Engineer: The target is the WD repeat-containing protein 54 beta-propeller domain-containing protein from Hemiselmis andersenii: MRAPGECITAVRLRANLCIASTVLGKIFIFNVDSRAIIADIQAHARACAAIAIHPLNLVIASVSEDTHWVVWNLDRVEKQEIEAIASGTVKDKMLCGVSFTGERGKDLHLAAFDSEYIFHLEGDPVPG

The starting binder is a nanobody: QVQLVETGGGLVQTGGSLRLSCKASGRISSVLAFGWFRQAPGKERDFVAKIERIYGWTTYADSVKGRFTISRDNASNMVYLLMNNLKPEDTAVYYCAAEVPLYRGGRPGFEFAYWGQGTQVTVSS

Modelled complex:
Amino acid sequence: MRAPGECITAVRLRANLCIASTVLGKIFIFNVDSRAIIADIQAHARACAAIAIHPLNLVIASVSEDTHWVVWNLDRVEKQEIEAIASGTVKDKMLCGVSFTGERGKDLHLAAFDSEYIFHLEGDPVPG
Amino acid sequence: QVQLVETGGGLVQTGGSLRLSCKASGRISSVLAFGWFRQAPGKERDFVAKIERIYGWTTYADSVKGRFTISRDNASNMVYLLMNNLKPEDTAVYYCAAEVPLYRGGRPGFEFAYWGQGTQVTVSS
Repeated sequence: MRAPGECITAVRLRANLCIASTVLGKIFIFNVDSRAIIADIQAHARACAAIAIHPLNLVIASVSEDTHWVVWNLDRVEKQEIEAIASGTVKDKMLCGVSFTGERGKDLHLAAFDSEYIFHLEGDPVPG
Repeated sequence: QVQLVETGGGLVQTGGSLRLSCKASGRISSVLAFGWFRQAPGKERDFVAKIERIYGWTTYADSVKGRFTISRDNASNMVYLLMNNLKPEDTAVYYCAAEVPLYRGGRPGFEFAYWGQGTQVTVSS
């Protein structure tokens, strides 16, 4: 049920994929039909506290207590090809929440421990 | 390999505006973000602004928020920094940079690994 030797912090499902994050900063991606791990990503230096799935694309965002957020393209995950396509940090903030928001998921909202404010990354207007 | 060339620096009076341009060429598909940095004489190089290549998300140093705007045109591989309400403390050499992933032991690091030659901005009293 859980990844060997690690506590799971978040689980998300899309199509046949189960995407799980851990206290050690890893992301595991499972095929739910075969129950096989198809990807093992050391995504963050500290706990990966949350994951969001993009509403329209096979893209996820991960956030960590290491103050970083990363966006991953999973289009070719079945071929074991995973690519970081955006990243950043919120200085001195341990991140604990993430969501794709806005029209067609163009924006990213981030939550941090000890903050009353949500951090908003506003994207380009989406064509058509 | 990514090449970056800045233009648009110059002399401007306090309160004035200036727009810097950066032409990117080479393996642009590997770039996560473009950034602007600046270095005043005798000081360390400081972050100014960055823009994510795909999504257009922007981040600014506190000292420039509300005055500077970073933008990009992916069709032409151009990056811009519009600087409004300039102050003498904005005087520096401004560098365009490109951020790429570096995978070490499977974990991505993200570094501004490619740099332009810089362009001088001088803000007079």

Where does it sit?

Analyst: Mostly against the target's strands, around Trp69 to Trp72 and Ala84 to Ser87. The binder's CDR2 lays Trp57 on a hydrophobic patch, its CDR3 reaches target Gln42 to Ala45, and its framework Arg72 forms a salt bridge with target Asp124. Numbering is sequential along each chain, with no antibody scheme. The structures, and every verdict on whether binding rises, falls or holds, are computed rather than measured.

Engineer: I'm thinking about E99D in the binder's CDR3. Is it worth it?

Analyst: Probably not; binding is predicted to fall sharply. Glu99 only grazes target Ser87, yet with aspartate the binder has no reliable placement. The charge stays while the side chain shortens by one carbon, so reach may matter, perhaps for supporting the loop.

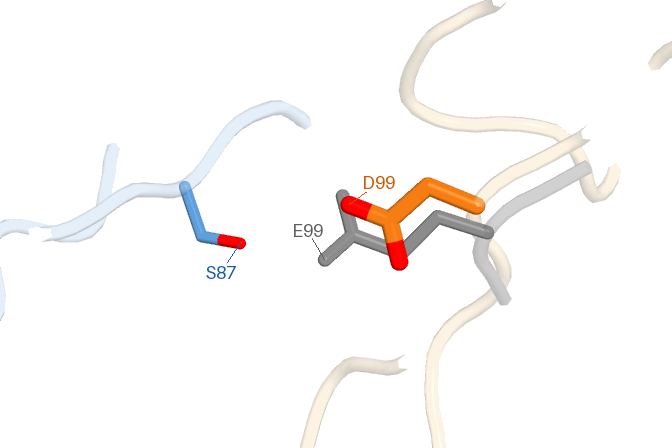
E99D beside target Ser87, with the old side chain gray, the new one orange and the target blue. In every panel, a dashed line is a polar contact in that particular model; the text counts only contacts that most of the models share.

Engineer: Is K50S, in CDR2, expected to enhance or reduce affinity?

Analyst: It is expected to reduce it greatly. Lys50 donates a hydrogen bond to the backbone of target Ser87, and the serine variant yields no convincing complex. Serine is probably too short to span that gap.

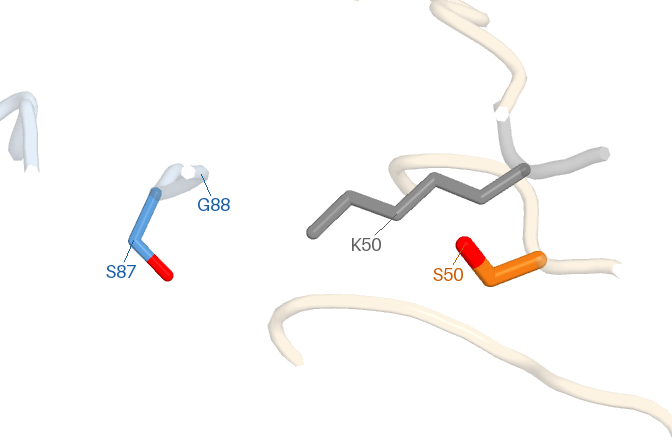
K50S with target Ser87 and Gly88.

Engineer: Does L32I, in CDR1, leave affinity intact?

Analyst: No, predicted affinity actually increases a great deal, and this candidate becomes the current lead. Isoleucine rests on target Ile85 and Ala86 just as leucine does, while binder Tyr55 gains a contact with target Val71. Moving the side chain's branch closer to the backbone may seat the loops better against the strands.

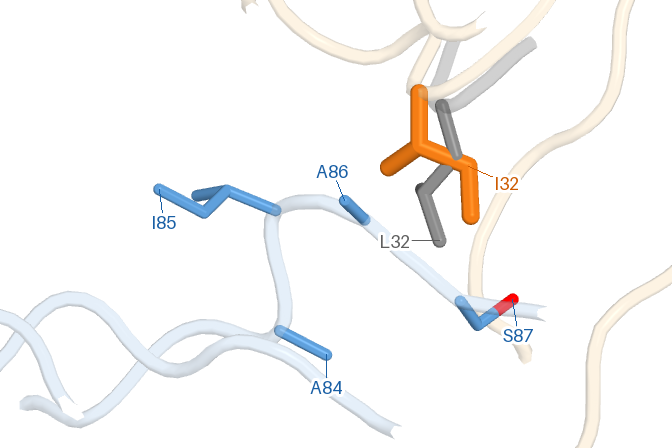
L32I with target Ala84, Ile85, Ala86 and Ser87.

Engineer: Would R104A in CDR3 be worth making?

Analyst: Probably not; a large loss of binding is predicted. Neither arginine nor alanine makes lasting contact with the target here. Elsewhere, though, binder Tyr55 loses target Ile85, and binder Arg107 loses target Ala43 and His44. That suggests Arg104 helps position the residues that do touch.

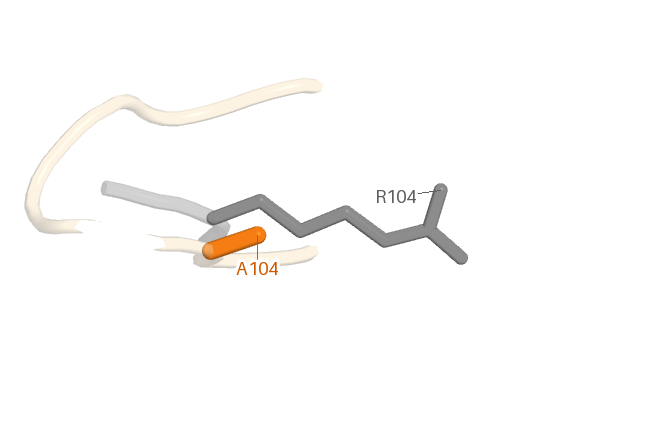
R104A, with no target residue near enough to draw.

Engineer: Should I expect I54S in CDR2 to raise affinity or lower it?

Analyst: Expect it to fall far below the current lead's. Ile54 lies against target Ile85, which the small, polar serine hardly reaches. Binder Glu52 also loses its contact with target Trp69 and its hydrogen bond to the Ser87 backbone, while binder Tyr55 trades target Val71 for target His54. Removing one hydrophobic contact seems to unsettle its neighbours.

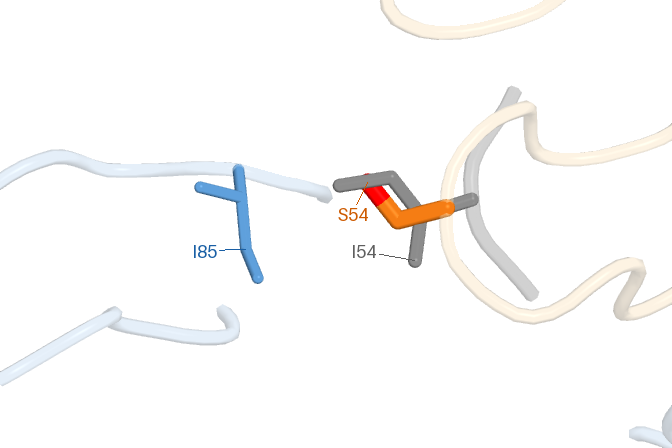
I54S beside target Ile85.

Engineer: Is affinity preserved with I32T in CDR1?

Analyst: It is actually predicted to increase, so threonine replaces isoleucine in the current lead. Thr32 keeps target Ile85 but gives up Ala86. It retains isoleucine's branching at the beta carbon in a smaller, more polar form, which may suit this spot, although the contacts alone don't explain the gain.

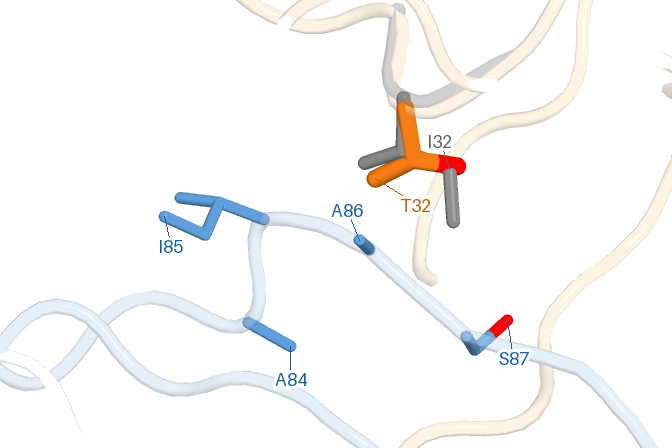
I32T with target Ala84 through Ser87.

Engineer: What about Y55F in CDR2? Worth it?

Analyst: Probably, yes. A gain in binding is predicted, and Phe55 joins Thr32 in the current lead. Both rings touch target Val71, Ile85 and Ala86, so this nonpolar surface plausibly prefers a ring without the hydroxyl. The gain comes even though binder Glu52 loses its hydrogen bond to the backbone of target Ser87.

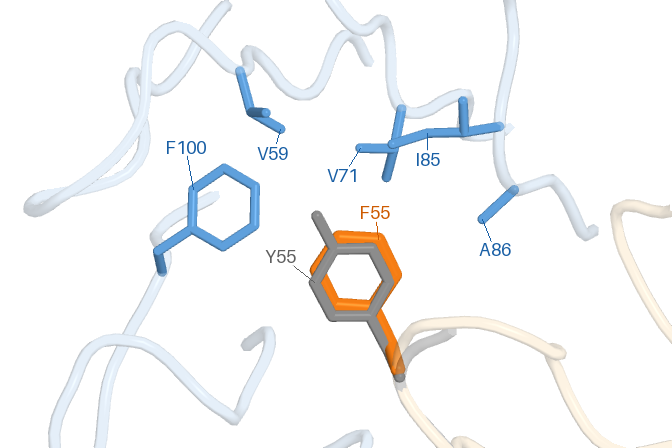
Y55F with target Val59, Val71, Ile85, Ala86 and Phe100.

Engineer: Is G56Q, next door in CDR2, likely to be affinity-enhancing or affinity-reducing?

Analyst: It is expected to be strongly reducing. Gly56 just brushes target Glu122 and Asp124. Glutamine settles against Asp124, but the salt bridge from binder Arg72 to that residue disappears. The new contact looks like a poor exchange for a charge pair.

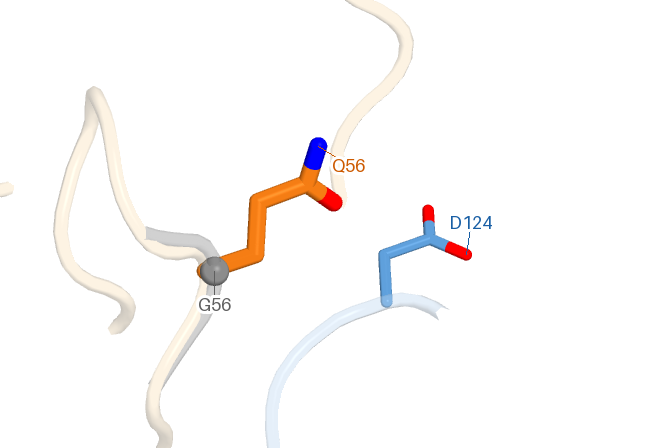
G56Q beside target Asp124.

Engineer: With Thr32 and Phe55 now in the binder, does I54S leave affinity intact?

Analyst: No, modelled affinity drops. Serine again all but loses the contact isoleucine makes with target Ile85, this time without other contacts changing. A loss in both backgrounds suggests that the hydrophobic contact matters in itself.

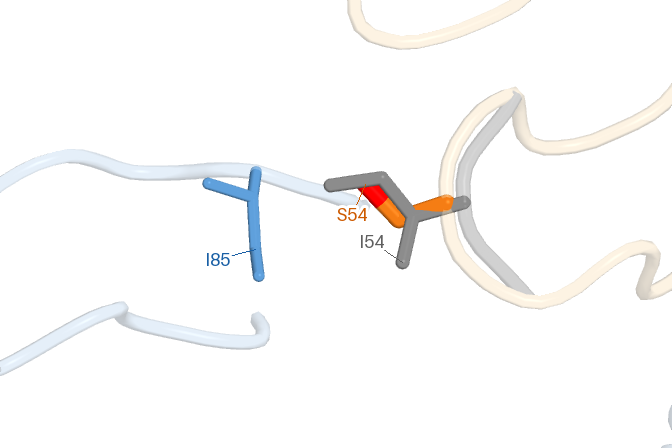
I54S and target Ile85.

Engineer: I'm considering T32Y in CDR1. Is that worthwhile?

Analyst: Probably not; binding is predicted to fall steeply. Thr32 sits against target Ile85, whereas the tyrosine variant has no trustworthy bound arrangement. Leucine, isoleucine and threonine are all accommodated, so the aromatic ring is probably too bulky for the space.

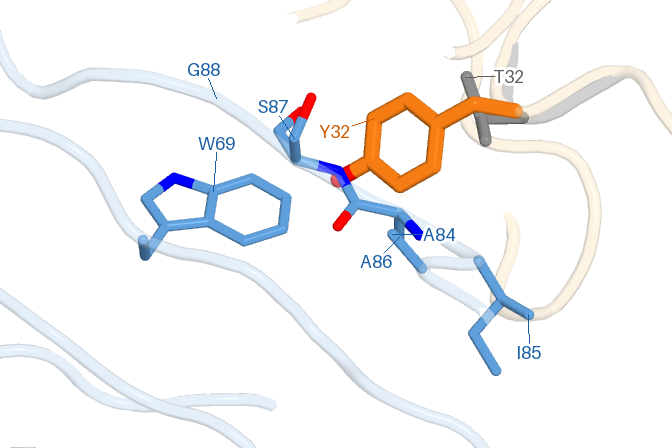
T32Y laid onto the earlier design's pose, with target Trp69 and Ala84 through Gly88.

Engineer: Which way is K50V in CDR2 expected to move affinity?

Analyst: Downward, by a wide predicted margin. The hydrogen bond from Lys50 to the backbone of target Ser87 goes, and valine finds no stable contact in its place. With serine and valine both faring badly, the position appears to need lysine's length and its donor group together.

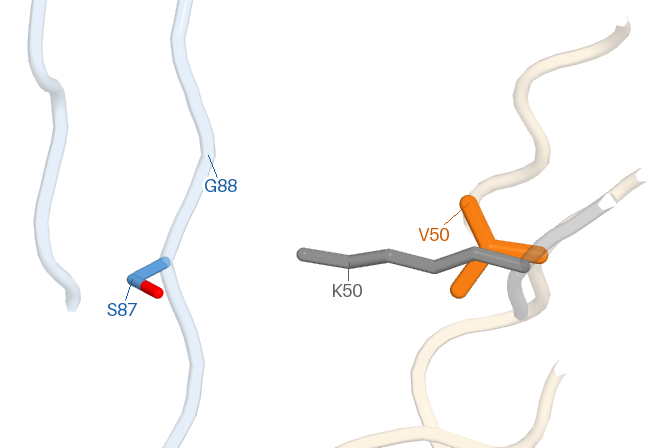
K50V with target Ser87 and Gly88.

Engineer: Does affinity hold with G56E in CDR2?

Analyst: No, it is predicted to drop. Where glycine skims target Glu122 and Asp124, glutamate skims Gly123. Binder Phe55 swaps target Ile85 for Phe100, and binder Trp57 gains a hydrogen bond to the backbone of target Leu121, but the Arg72 salt bridge breaks again. Repulsion from Asp124 could contribute, though neutral glutamine breaks the bridge too.

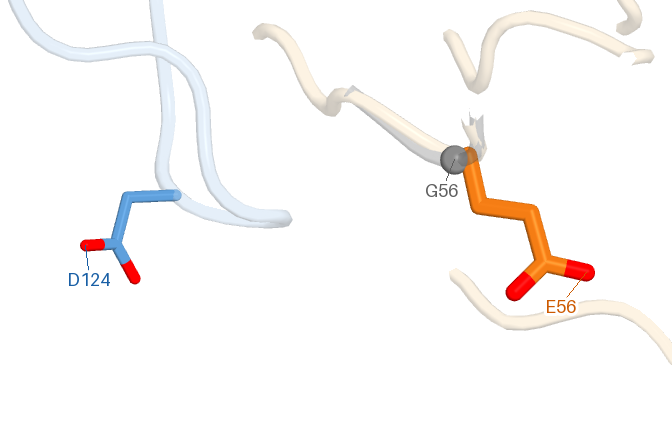
G56E beside target Asp124.

Engineer: Is G56N worth making at that position?

Analyst: Probably not; weaker binding is predicted. Asparagine goes well beyond glycine's light touch, both pressing against target Asp124 and hydrogen-bonding to it. Binder Arg72 nevertheless loses its salt bridge there, and the added hydrogen bond apparently doesn't repay that.

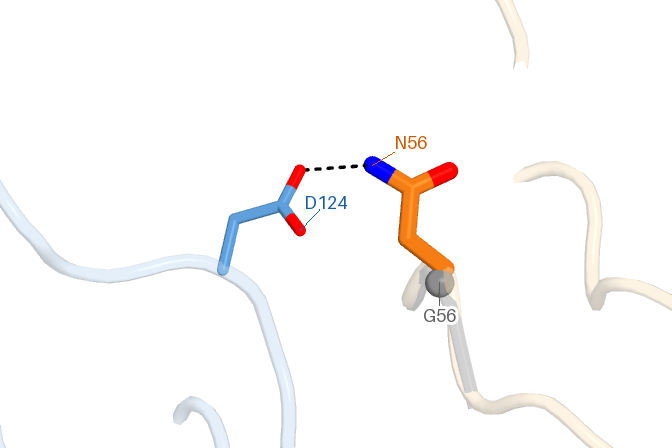
G56N beside target Asp124.

Engineer: Is W57M in CDR2 expected to strengthen or weaken binding?

Analyst: It is expected to weaken it severely. Trp57 spreads over target Trp69, Val71, Phe100, Leu108, Leu121 and Glu122, and hydrogen-bonds to the backbone of target Lys106. With methionine, the binder cannot be placed with confidence. Methionine is hydrophobic but lacks the broad ring and its NH donor, and either could matter.

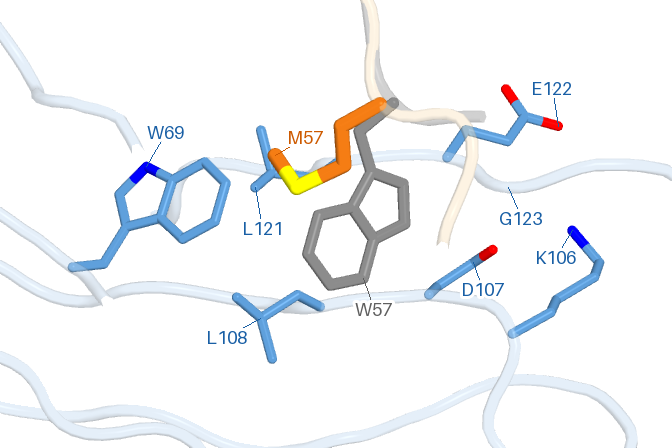
W57M laid onto the earlier design's pose, with target Trp69, Lys106 through Leu108 and Leu121 through Gly123.

Engineer: Does G56Y in CDR2 keep affinity where it is?

Analyst: No, computed affinity drops. Tyrosine leans on target Asp124, which glycine scarcely meets. Binder Phe55 adds target Phe100 and binder Pro108 adds target Ala84, yet the Arg72 salt bridge is lost. Amide, acidic and aromatic replacements all share that loss, suggesting that a side chain here crowds the charge pair or alters a turn that needs glycine's flexibility.

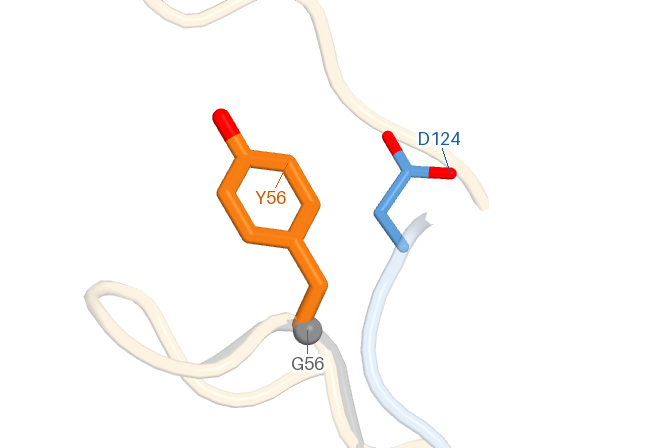
G56Y beside target Asp124.

Engineer: I'm thinking about R107M in CDR3. Worth it?

Analyst: Not for binding; essentially no change is expected, and the current lead keeps arginine. Arg107 lies along target Gln42, Ala43, His44 and Ala45, and methionine retains all but Ala43. A long side chain seems to count for more here than a positive charge.

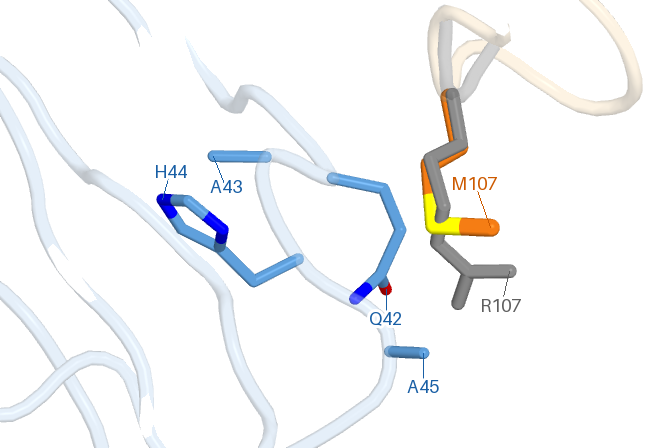
R107M with target Gln42, Ala43, His44 and Ala45.

Engineer: Which design comes out best overall?

Analyst: The one carrying L32T+Y55F relative to the start. It is predicted to bind far better than the starting nanobody, and its interface is modelled with confidence. Its sequence is: QVQLVETGGGLVQTGGSLRLSCKASGRISSVTAFGWFRQAPGKERDFVAKIERIFGWTTYADSVKGRFTISRDNASNMVYLLMNNLKPEDTAVYYCAAEVPLYRGGRPGFEFAYWGQGTQVTVSS

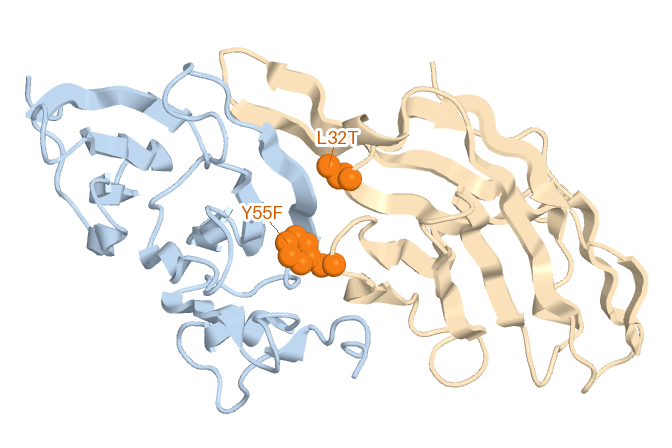
The whole final complex, with the target pale blue, the binder pale orange and the side chains that differ from the start as orange spheres.

Engineer: So what does this target want from a binder?

Analyst: The predictions favor well-fitted hydrophobic cover for its strands, held by a few polar links. On the binder, that means tryptophan at 57 on the broad patch around target Trp69 and Leu108, phenylalanine at 55 over target Val71, and isoleucine at 54 against target Ile85. Binder position 32 does best with a compact, beta-branched residue, with threonine ahead of isoleucine.

For the polar links, they favor binder Lys50 reaching the backbone of target Ser87, and binder Arg72 pairing with target Asp124 while position 56 stays glycine. In CDR3, position 107 accepts either arginine or methionine. Binder Tyr103 hydrogen-bonds to the backbone of target Ala84, and binder Pro108 and Phe110 add packing, though no candidate tests those three.

The predictions argue against a bulky ring at binder position 32, short side chains at 50 or 54, giving up the ring at 57, and adding contacts at 56 at the cost of the salt bridge. They also favor keeping binder Glu99 and Arg104, since a residue that hardly meets the target may still support those that do.